Scientist: A methionine sits on a strand of the target, right under the binder's tryptophan. The target is an IMPACT family protein from Asaia, possibly just one domain of it: MTRTLVAETQLDTVVKKSLFRVHAAPIAREEDAREFFDRVSVADATHNCWAWRIGGRYRSFDDGEPGGTAGRPILQAIDSQEFDRVAVIVVRWFGGIKLGAGGLVRAYGGAAASCLKQGEAVEIVPMQRLGFHATFSLLPIIQARLSDWDATQEECSFDETGAGLTLSVPLSRSETIQGALQDLLRGGAVRMLDEPAQEQTDQQG

The starting design is a 68-residue minibinder: RDELSEEEFDELIALAAEYAASLYAAASSSSSRRPDIEAKRREDSNGREGVLIRVNGWWYMVYDRRSR

Computed backbone of the complex, before any changes:
Amino acid sequence: MTRTLVAETQLDTVVKKSLFRVHAAPIAREEDAREFFDRVSVADATHNCWAWRIGGRYRSFDDGEPGGTAGRPILQAIDSQEFDRVAVIVVRWFGGIKLGAGGLVRAYGGAAASCLKQGEAVEIVPMQRLGFHATFSLLPIIQARLSDWDATQEECSFDETGAGLTLSVPLSRSETIQGALQDLLRGGAVRMLDEPAQEQTDQQG
Amino acid sequence: RDELSEEEFDELIALAAEYAASLYAAASSSSSRRPDIEAKRREDSNGREGVLIRVNGWWYMVYDRRSR
Repeated sequence: MTRTLVAETQLDTVVKKSLFRVHAAPIAREEDAREFFDRVSVADATHNCWAWRIGGRYRSFDDGEPGGTAGRPILQAIDSQEFDRVAVIVVRWFGGIKLGAGGLVRAYGGAAASCLKQGEAVEIVPMQRLGFHATFSLLPIIQARLSDWDATQEECSFDETGAGLTLSVPLSRSETIQGALQDLLRGGAVRMLDEPAQEQTDQQG
Repeated sequence: RDELSEEEFDELIALAAEYAASLYAAASSSSSRRPDIEAKRREDSNGREGVLIRVNGWWYMVYDRRSR
């Protein structure tokens, strides 16, 4: 499951008199994160710490906090809540009480997590479409597996021996589901219908 | 949760299209390319309503967080 924010959101948190102002925003590209951080950063704040993730790419920044105590906890909050394509910045004003390294990790991570949790988000699941033919005897078996696969049946076109089926399955589970289908179909063809790599790698398999 | 209003459904389609277009633009060096978009209301096999959207050959199922 992947989540993304529908709009910018913010939340203030106070820990040991330090103010942690969290801003989170949806982003599409690294430049969006940079522009967002530039817009929100406060030069007179004690620290402006941030992280972002776009798929397999990510970055974090501690802005003078001890290494690994701010940016990495923020990134971990993004990842643990399964967000993607988001940027989070935490602006801190020191309140006069030191938190220690463990306290900083908890404060930055907790503030980021709380801000993300209250944000309005949508779940987006990358899908792979699979096409195949199933005999009448096999149809109920496959259809009984759809909920276990988190799959959606898009089309079912009957013929004299069974049905041509089109399923949408989560991309992350596509290889496993293809294997299960191939076993059920006893080696019958399973086609990937919407992959841009129509370089026929699937056609030769 | 069980049923999205027409307005909620339209918002979900727009957000899904924007998110999917951003994935496509990030994979492409052209930011001016408009995605080829198709969207359909779908109920998954667990009864959750969402939007199955196609953007330039890539498919996504998008769920409103509130519908869970």

How do they meet?

Colleague: Every structure and outcome here is computed, with no laboratory measurement behind it. The binder's third strand pairs with the target's strand from Glu123 to Met127, that methionine. Its first helix lies over target Thr4, Val6 and Val122, and a loop reaches target Ser147.

Scientist: The first mutant changes the binder's loops: glycine in place of Ser45, arginine in place of Asn46 and alanine in place of Arg65. What happens?

Colleague: The modelled interaction gets stronger, making this the baseline. The binder shifts, and Gly45 keeps a backbone hydrogen bond to target Ala151. Arg46 adds a salt bridge to target Asp150. Ala65 removes a positive charge near target Arg3 and bonds to the backbone of target Ala121. Better charge matching is plausible, but no replacement earns the credit alone.

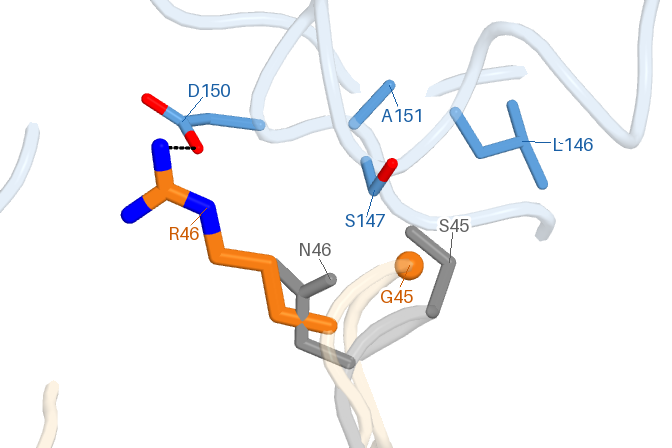
Glycine in place of Ser45 and arginine in place of Asn46 near target Ser147, Asp150 and Ala151, with old side chains gray, new ones orange and target residues blue. Only one of the repeated predictions is pictured each time, with dashes for its possible hydrogen bonds; the text goes by what most predictions agree on, which may be fewer bonds.

Scientist: What about asparagine in place of Asp44, in the loop?

Colleague: It strengthens the modelled interaction and is carried forward. Both side chains only graze target Ala151 and Thr152, so direct contacts explain little. Asparagine also approaches target Asp150, where losing a negative charge may ease repulsion.

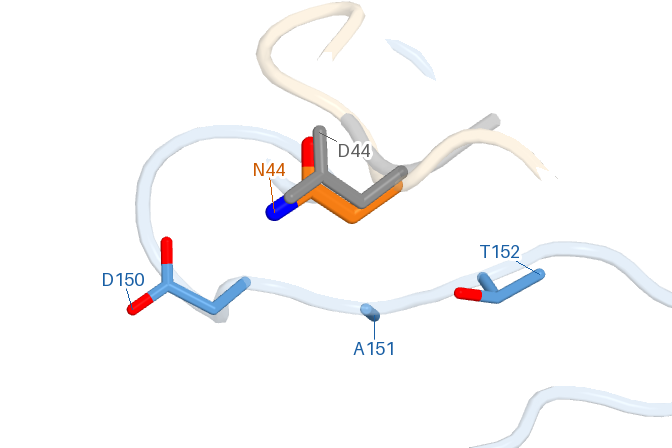
Asparagine in place of Asp44 beside target Asp150, Ala151 and Thr152.

Scientist: And arginine in place of Asn44, methionine in place of Asn56 and tyrosine in place of Met61?

Colleague: The modelled interaction gets far weaker, with no reliable placement of the binder, so the baseline stays. Both loop asparagines hardly meet the target, whereas Met61 bonds to the backbone of target Val125 and rests against target Met127. A rigid ring might crowd that strand pairing, though any of the replacements could be responsible.

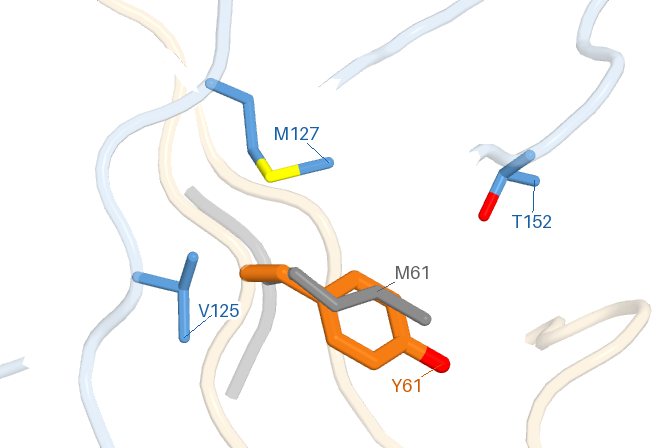
Tyrosine in place of Met61 with target Val125, Met127 and Thr152.

Scientist: Asparagine in place of Tyr60, on the third strand?

Colleague: Far weaker: the model no longer settles on an arrangement. Tyr60 covers target Ile124 and Pro126. A small polar side chain presumably cannot bury that hydrophobic patch, and asparagine is also a poorer strand former.

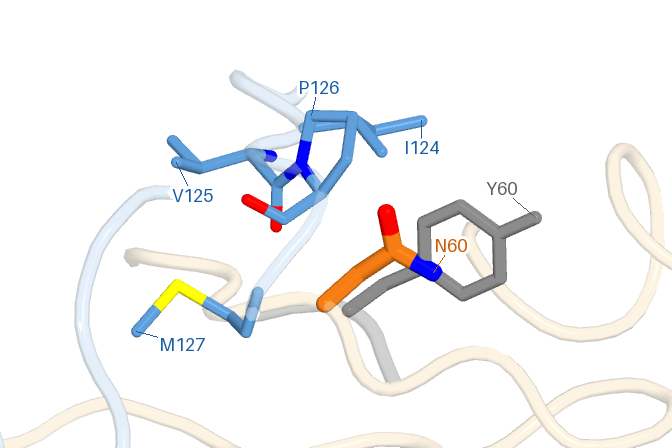
Asparagine in place of Tyr60, laid onto the earlier pose, with target Ile124 through Met127.

Scientist: Methionine in place of Ala26, in the first helix?

Colleague: The modelled interaction holds steady, and alanine stays. Methionine turns glancing contacts with target Ala28 and Arg29 into close ones and reaches target Ile54. Extra contact here apparently adds little.

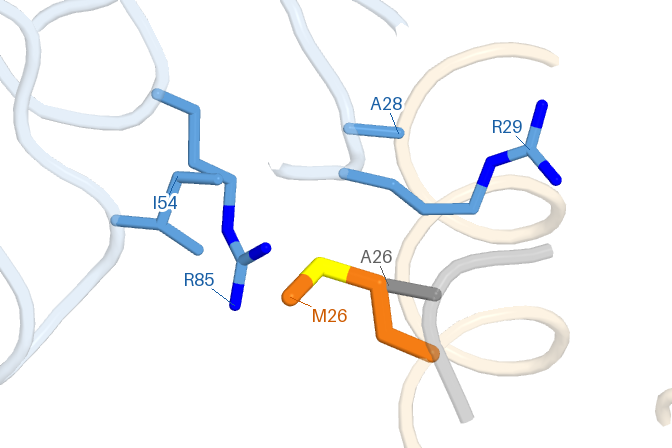
Methionine in place of Ala26 among target Ala28, Arg29, Ile54 and Arg85.

Scientist: How about phenylalanine in place of Tyr19, arginine in place of Asp36 and proline in place of Asp64?

Colleague: Together they give a stronger modelled interaction and a new baseline. The pose moves, and Phe19 on the helix adds target Val6 to the tyrosine's contacts with target Thr4 and Ile124. Dropping the hydroxyl may suit that largely nonpolar surface. Position 36, on the first strand, has no lasting contact either way, and loop position 64 only brushes the target. Removing negative charges could also help near this acidic target, so the credit is unresolved.

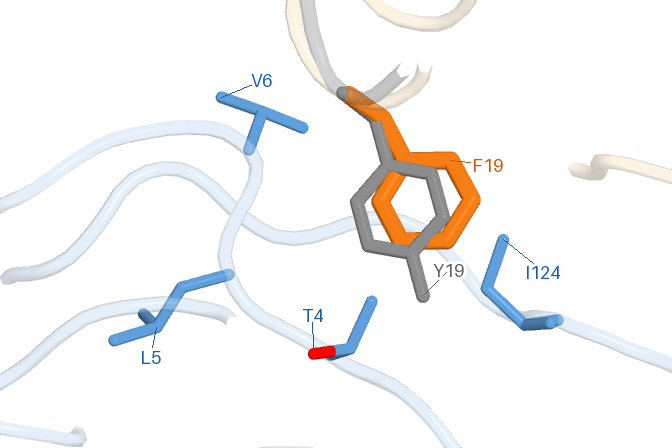
Phenylalanine in place of Tyr19 near target Thr4, Val6 and Ile124, with the old binder laid onto the new pose.

Scientist: Leucine in place of Glu18, phenylalanine in place of Asn44 and asparagine in place of Arg68?

Colleague: The modelled interaction weakens, and none is kept. On the helix, Leu18 retains target Val6 but loses target Ala7. Phe44 presses against target Asp150, an awkward partner for a nonpolar ring, and neighbouring Gly45 and Arg46 lose hydrogen bonds to the target. Terminal Asn68 makes only faint contacts. A disturbed loop is one possible cause.

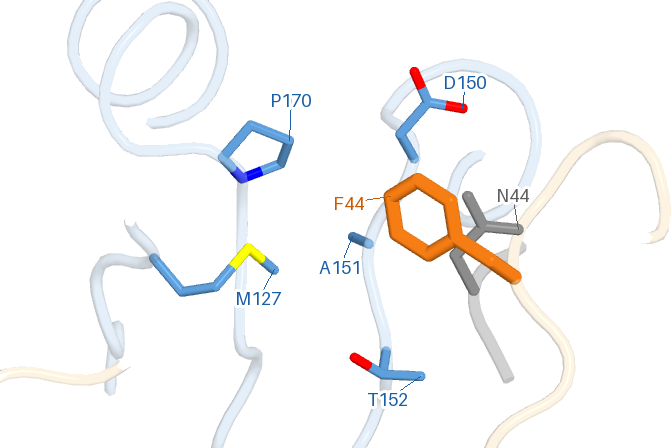
Phenylalanine in place of Asn44 near target Asp150, Ala151 and Thr152.

Scientist: What follows from isoleucine in place of Leu23, aspartate in place of Arg34 and arginine in place of Tyr63?

Colleague: A weaker modelled interaction, leaving the baseline standing. Arg63 keeps the strand's backbone bond and forms salt bridges with target Glu123 and Asp150, but gives up the ring's contact with target Val125. As the pose shifts, helix position 23 loses target Ile27 and Ala28. Loop position 34 has no steady partner before or after. The new salt bridges seem not to repay the combined losses.

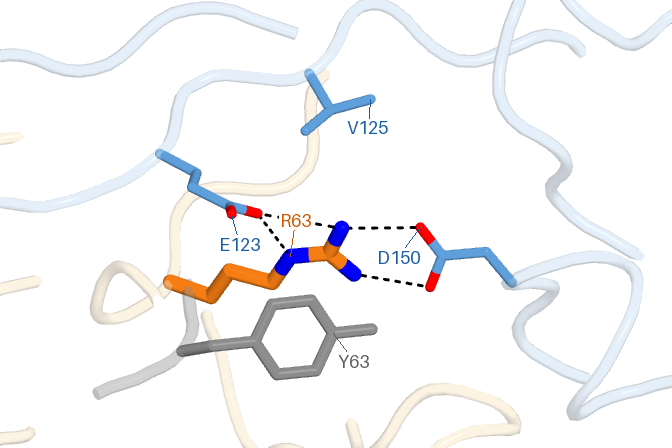
Arginine in place of Tyr63 with target Glu123, Val125 and Asp150.

Scientist: Arginine in place of Glu18, by itself?

Colleague: The modelled interaction is essentially unchanged, so glutamate remains. Arginine still touches target Val6, trading target Ala7 for a salt bridge to target Glu120. Exposed salt bridges compete with water, which may limit the gain.

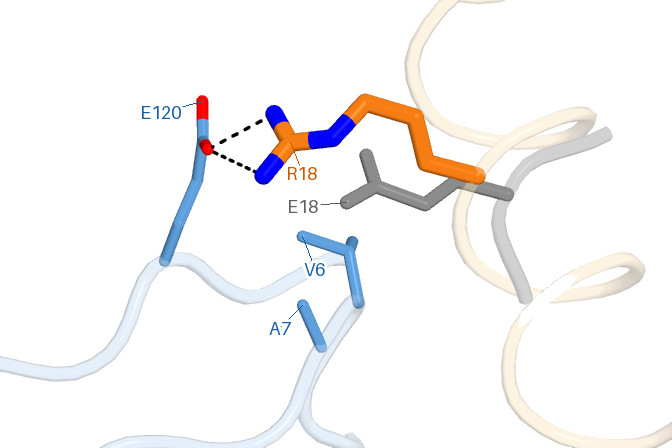
Arginine in place of Glu18 beside target Val6, Ala7 and Glu120.

Scientist: Isoleucine in place of Arg46, back in the loop?

Colleague: That makes the modelled interaction far weaker, and arginine stays. Arg46 bonds to the backbone of target Ser147 and pairs with target Asp150. Isoleucine can do neither and only skims them, while some helix contacts vanish too. This spot appears to favor a long, positive hydrogen-bond donor.

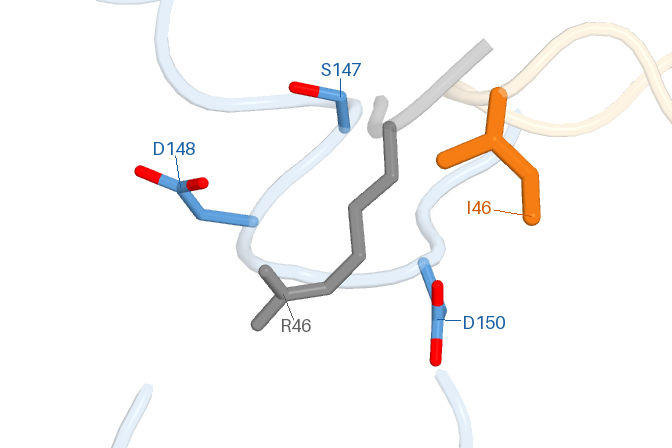
Isoleucine in place of Arg46 near target Ser147, Asp148 and Asp150.

Scientist: Valine in place of Leu52, alanine in place of Gly57 and proline in place of Arg68?

Colleague: The modelled interaction falls off sharply, and the mutant is dropped. Position 52, on the second strand, and loop position 57 touch the target only lightly before and after, and position 68 has no stable contact. The pose shifts, but the contacts don't explain so large a loss. Gly57 may allow a turn that alanine strains.

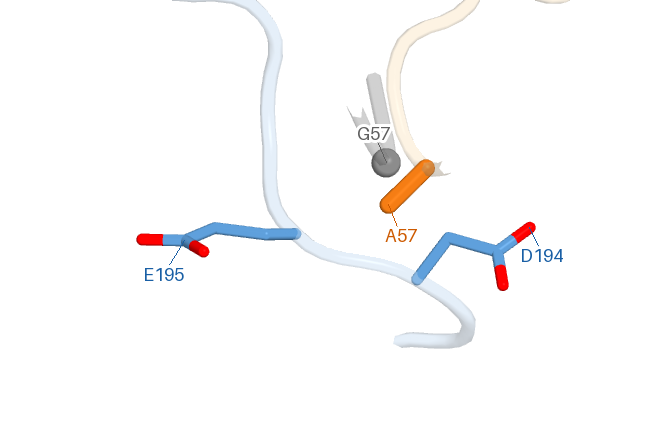
Alanine in place of Gly57 near target Asp194 and Glu195, with the old binder laid onto the new pose.

Scientist: Arginine in place of Trp58, on the third strand?

Colleague: No real change in the modelled interaction, and the baseline is retained. The ring's contact with target Pro196 disappears, and arginine merely grazes target Leu171. That contact looks dispensable.

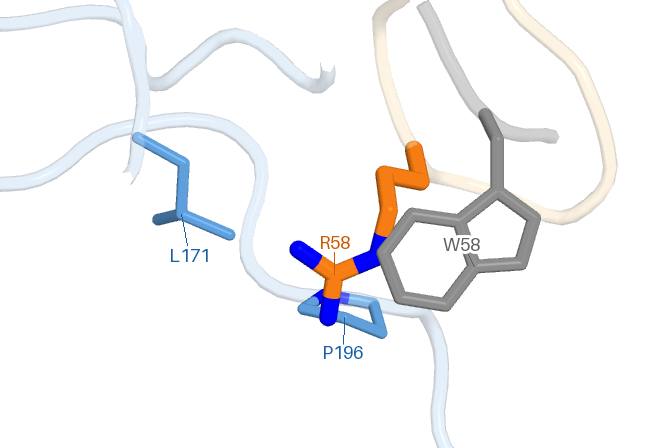
Arginine in place of Trp58 with target Leu171 and Pro196.

Scientist: Glutamine in place of Leu15, alanine in place of Leu23 and histidine in place of Leu52?

Colleague: The modelled interaction comes out weaker, so the leucines stay. Gln15 hydrogen-bonds to target Glu120 and His52 to target Ser168. However, Gln15 puts a polar group against target Val6 and Val122, and Ala23 no longer reaches target Ile27 or Ala28. Poorer hydrophobic burial along the helix may outweigh the new bonds.

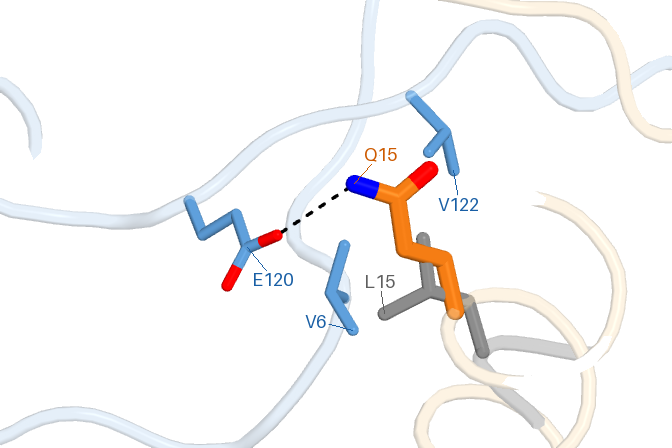
Glutamine in place of Leu15 among target Val6, Glu120 and Val122.

Scientist: Glycine in place of Leu23, proline in place of Gly57 and methionine in place of Trp59?

Colleague: The modelled interaction becomes much weaker, and nothing carries over. Met59 preserves the strand's backbone bond to target Met127 and contact with target Arg129, but loses target Asp194. Gly23 loses its target contacts, and Leu15 lifts away as the pose shifts. Pro57, like glycine, scarcely meets the target. Glycine can loosen a helix and proline restricts a turn, so the fold may suffer too.

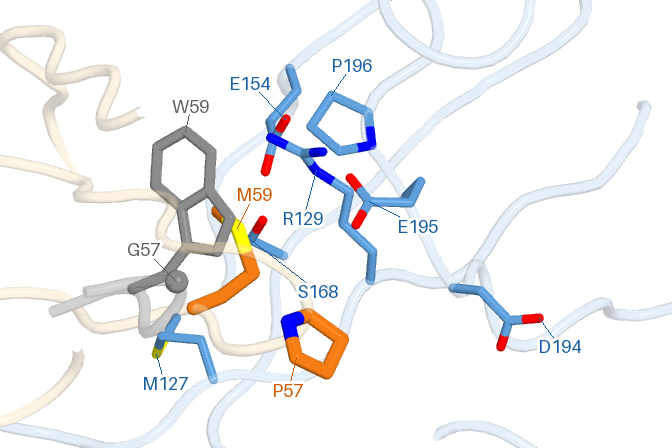
Methionine in place of Trp59 and proline in place of Gly57 near target Met127, Arg129 and Asp194.

Scientist: Aspartate in place of Glu49, a loop residue?

Colleague: The modelled interaction grows stronger, and this becomes the baseline. Neither side chain has a steady target partner. Elsewhere, Leu23 gains target Pro26 and Ala65 gains target Ala121, while other contacts fade, including Gly45's backbone bond. The contacts offer no clear explanation.

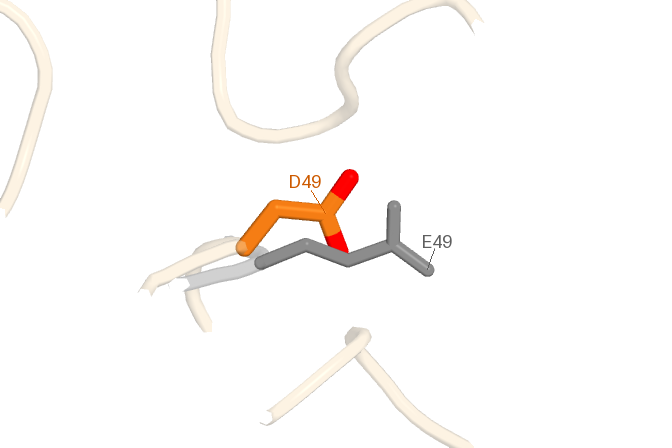
Aspartate in place of Glu49, with no target residue close enough to draw.

Scientist: Glycine in place of Ser29, in the loop after the helix?

Colleague: The modelled interaction stays about level, so serine remains. Neither residue holds a contact with the target, and small rearrangements elsewhere bring no net gain.

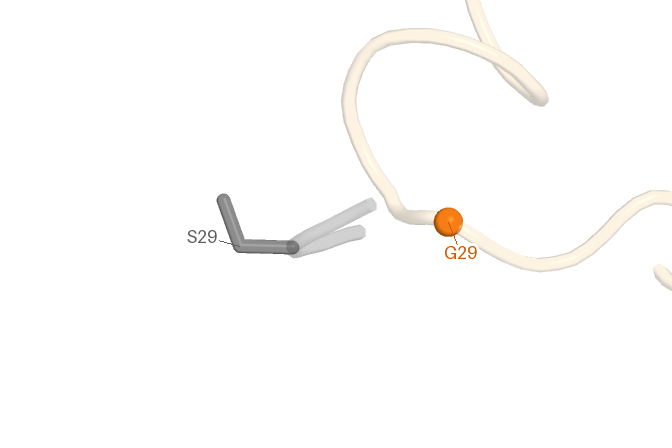
Glycine in place of Ser29, with the old binder laid onto the new pose and no target residue close enough to draw.

Scientist: Which design comes out best overall?

Colleague: The one carrying Phe19, Arg36, Asn44, Gly45, Arg46, Asp49, Pro64 and Ala65. Its modelled interaction is far stronger than at the start, and its interface is predicted with confidence: RDELSEEEFDELIALAAEFAASLYAAASSSSSRRPRIEAKRRENGRGRDGVLIRVNGWWYMVYPARSR

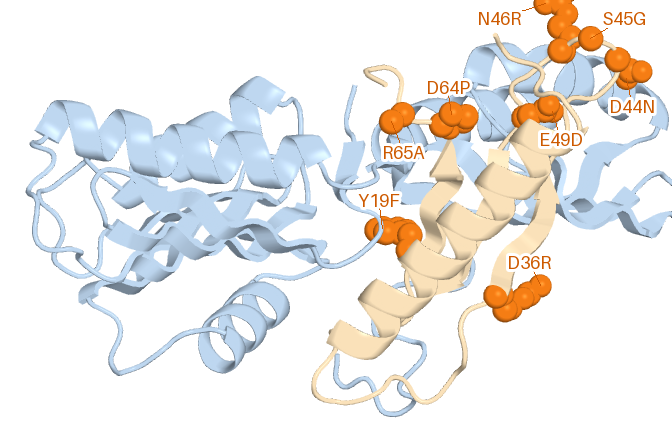
The final complex, with the target pale blue, the binder pale orange and side chains that differ from the start as orange spheres.

Scientist: So what does this target want from a binder?

Colleague: The predictions favor backbone pairing from binder positions 59, 61 and 63 to target Met127, Val125 and Glu123, with a large ring at 60 over target Pro126. Hydrophobic Leu15, Phe19 and Leu23 appear to suit the surface around target Val6, Val122, Ile124 and Ile27, though they are only tested in combinations. In the loop, neutral asparagine beats aspartate at 44, and arginine far outdoes isoleucine at 46, although Arg46's contacts are not steady in the final model. Aspartate is preferred at 49 for unclear reasons, while 18, 26, 29 and 58 tolerate change. The predictions argue against a small polar residue at 60 or a nonpolar one at 46 and, more tentatively, against replacing Gly57 or trading hydrophobic contact for extra polar bonds.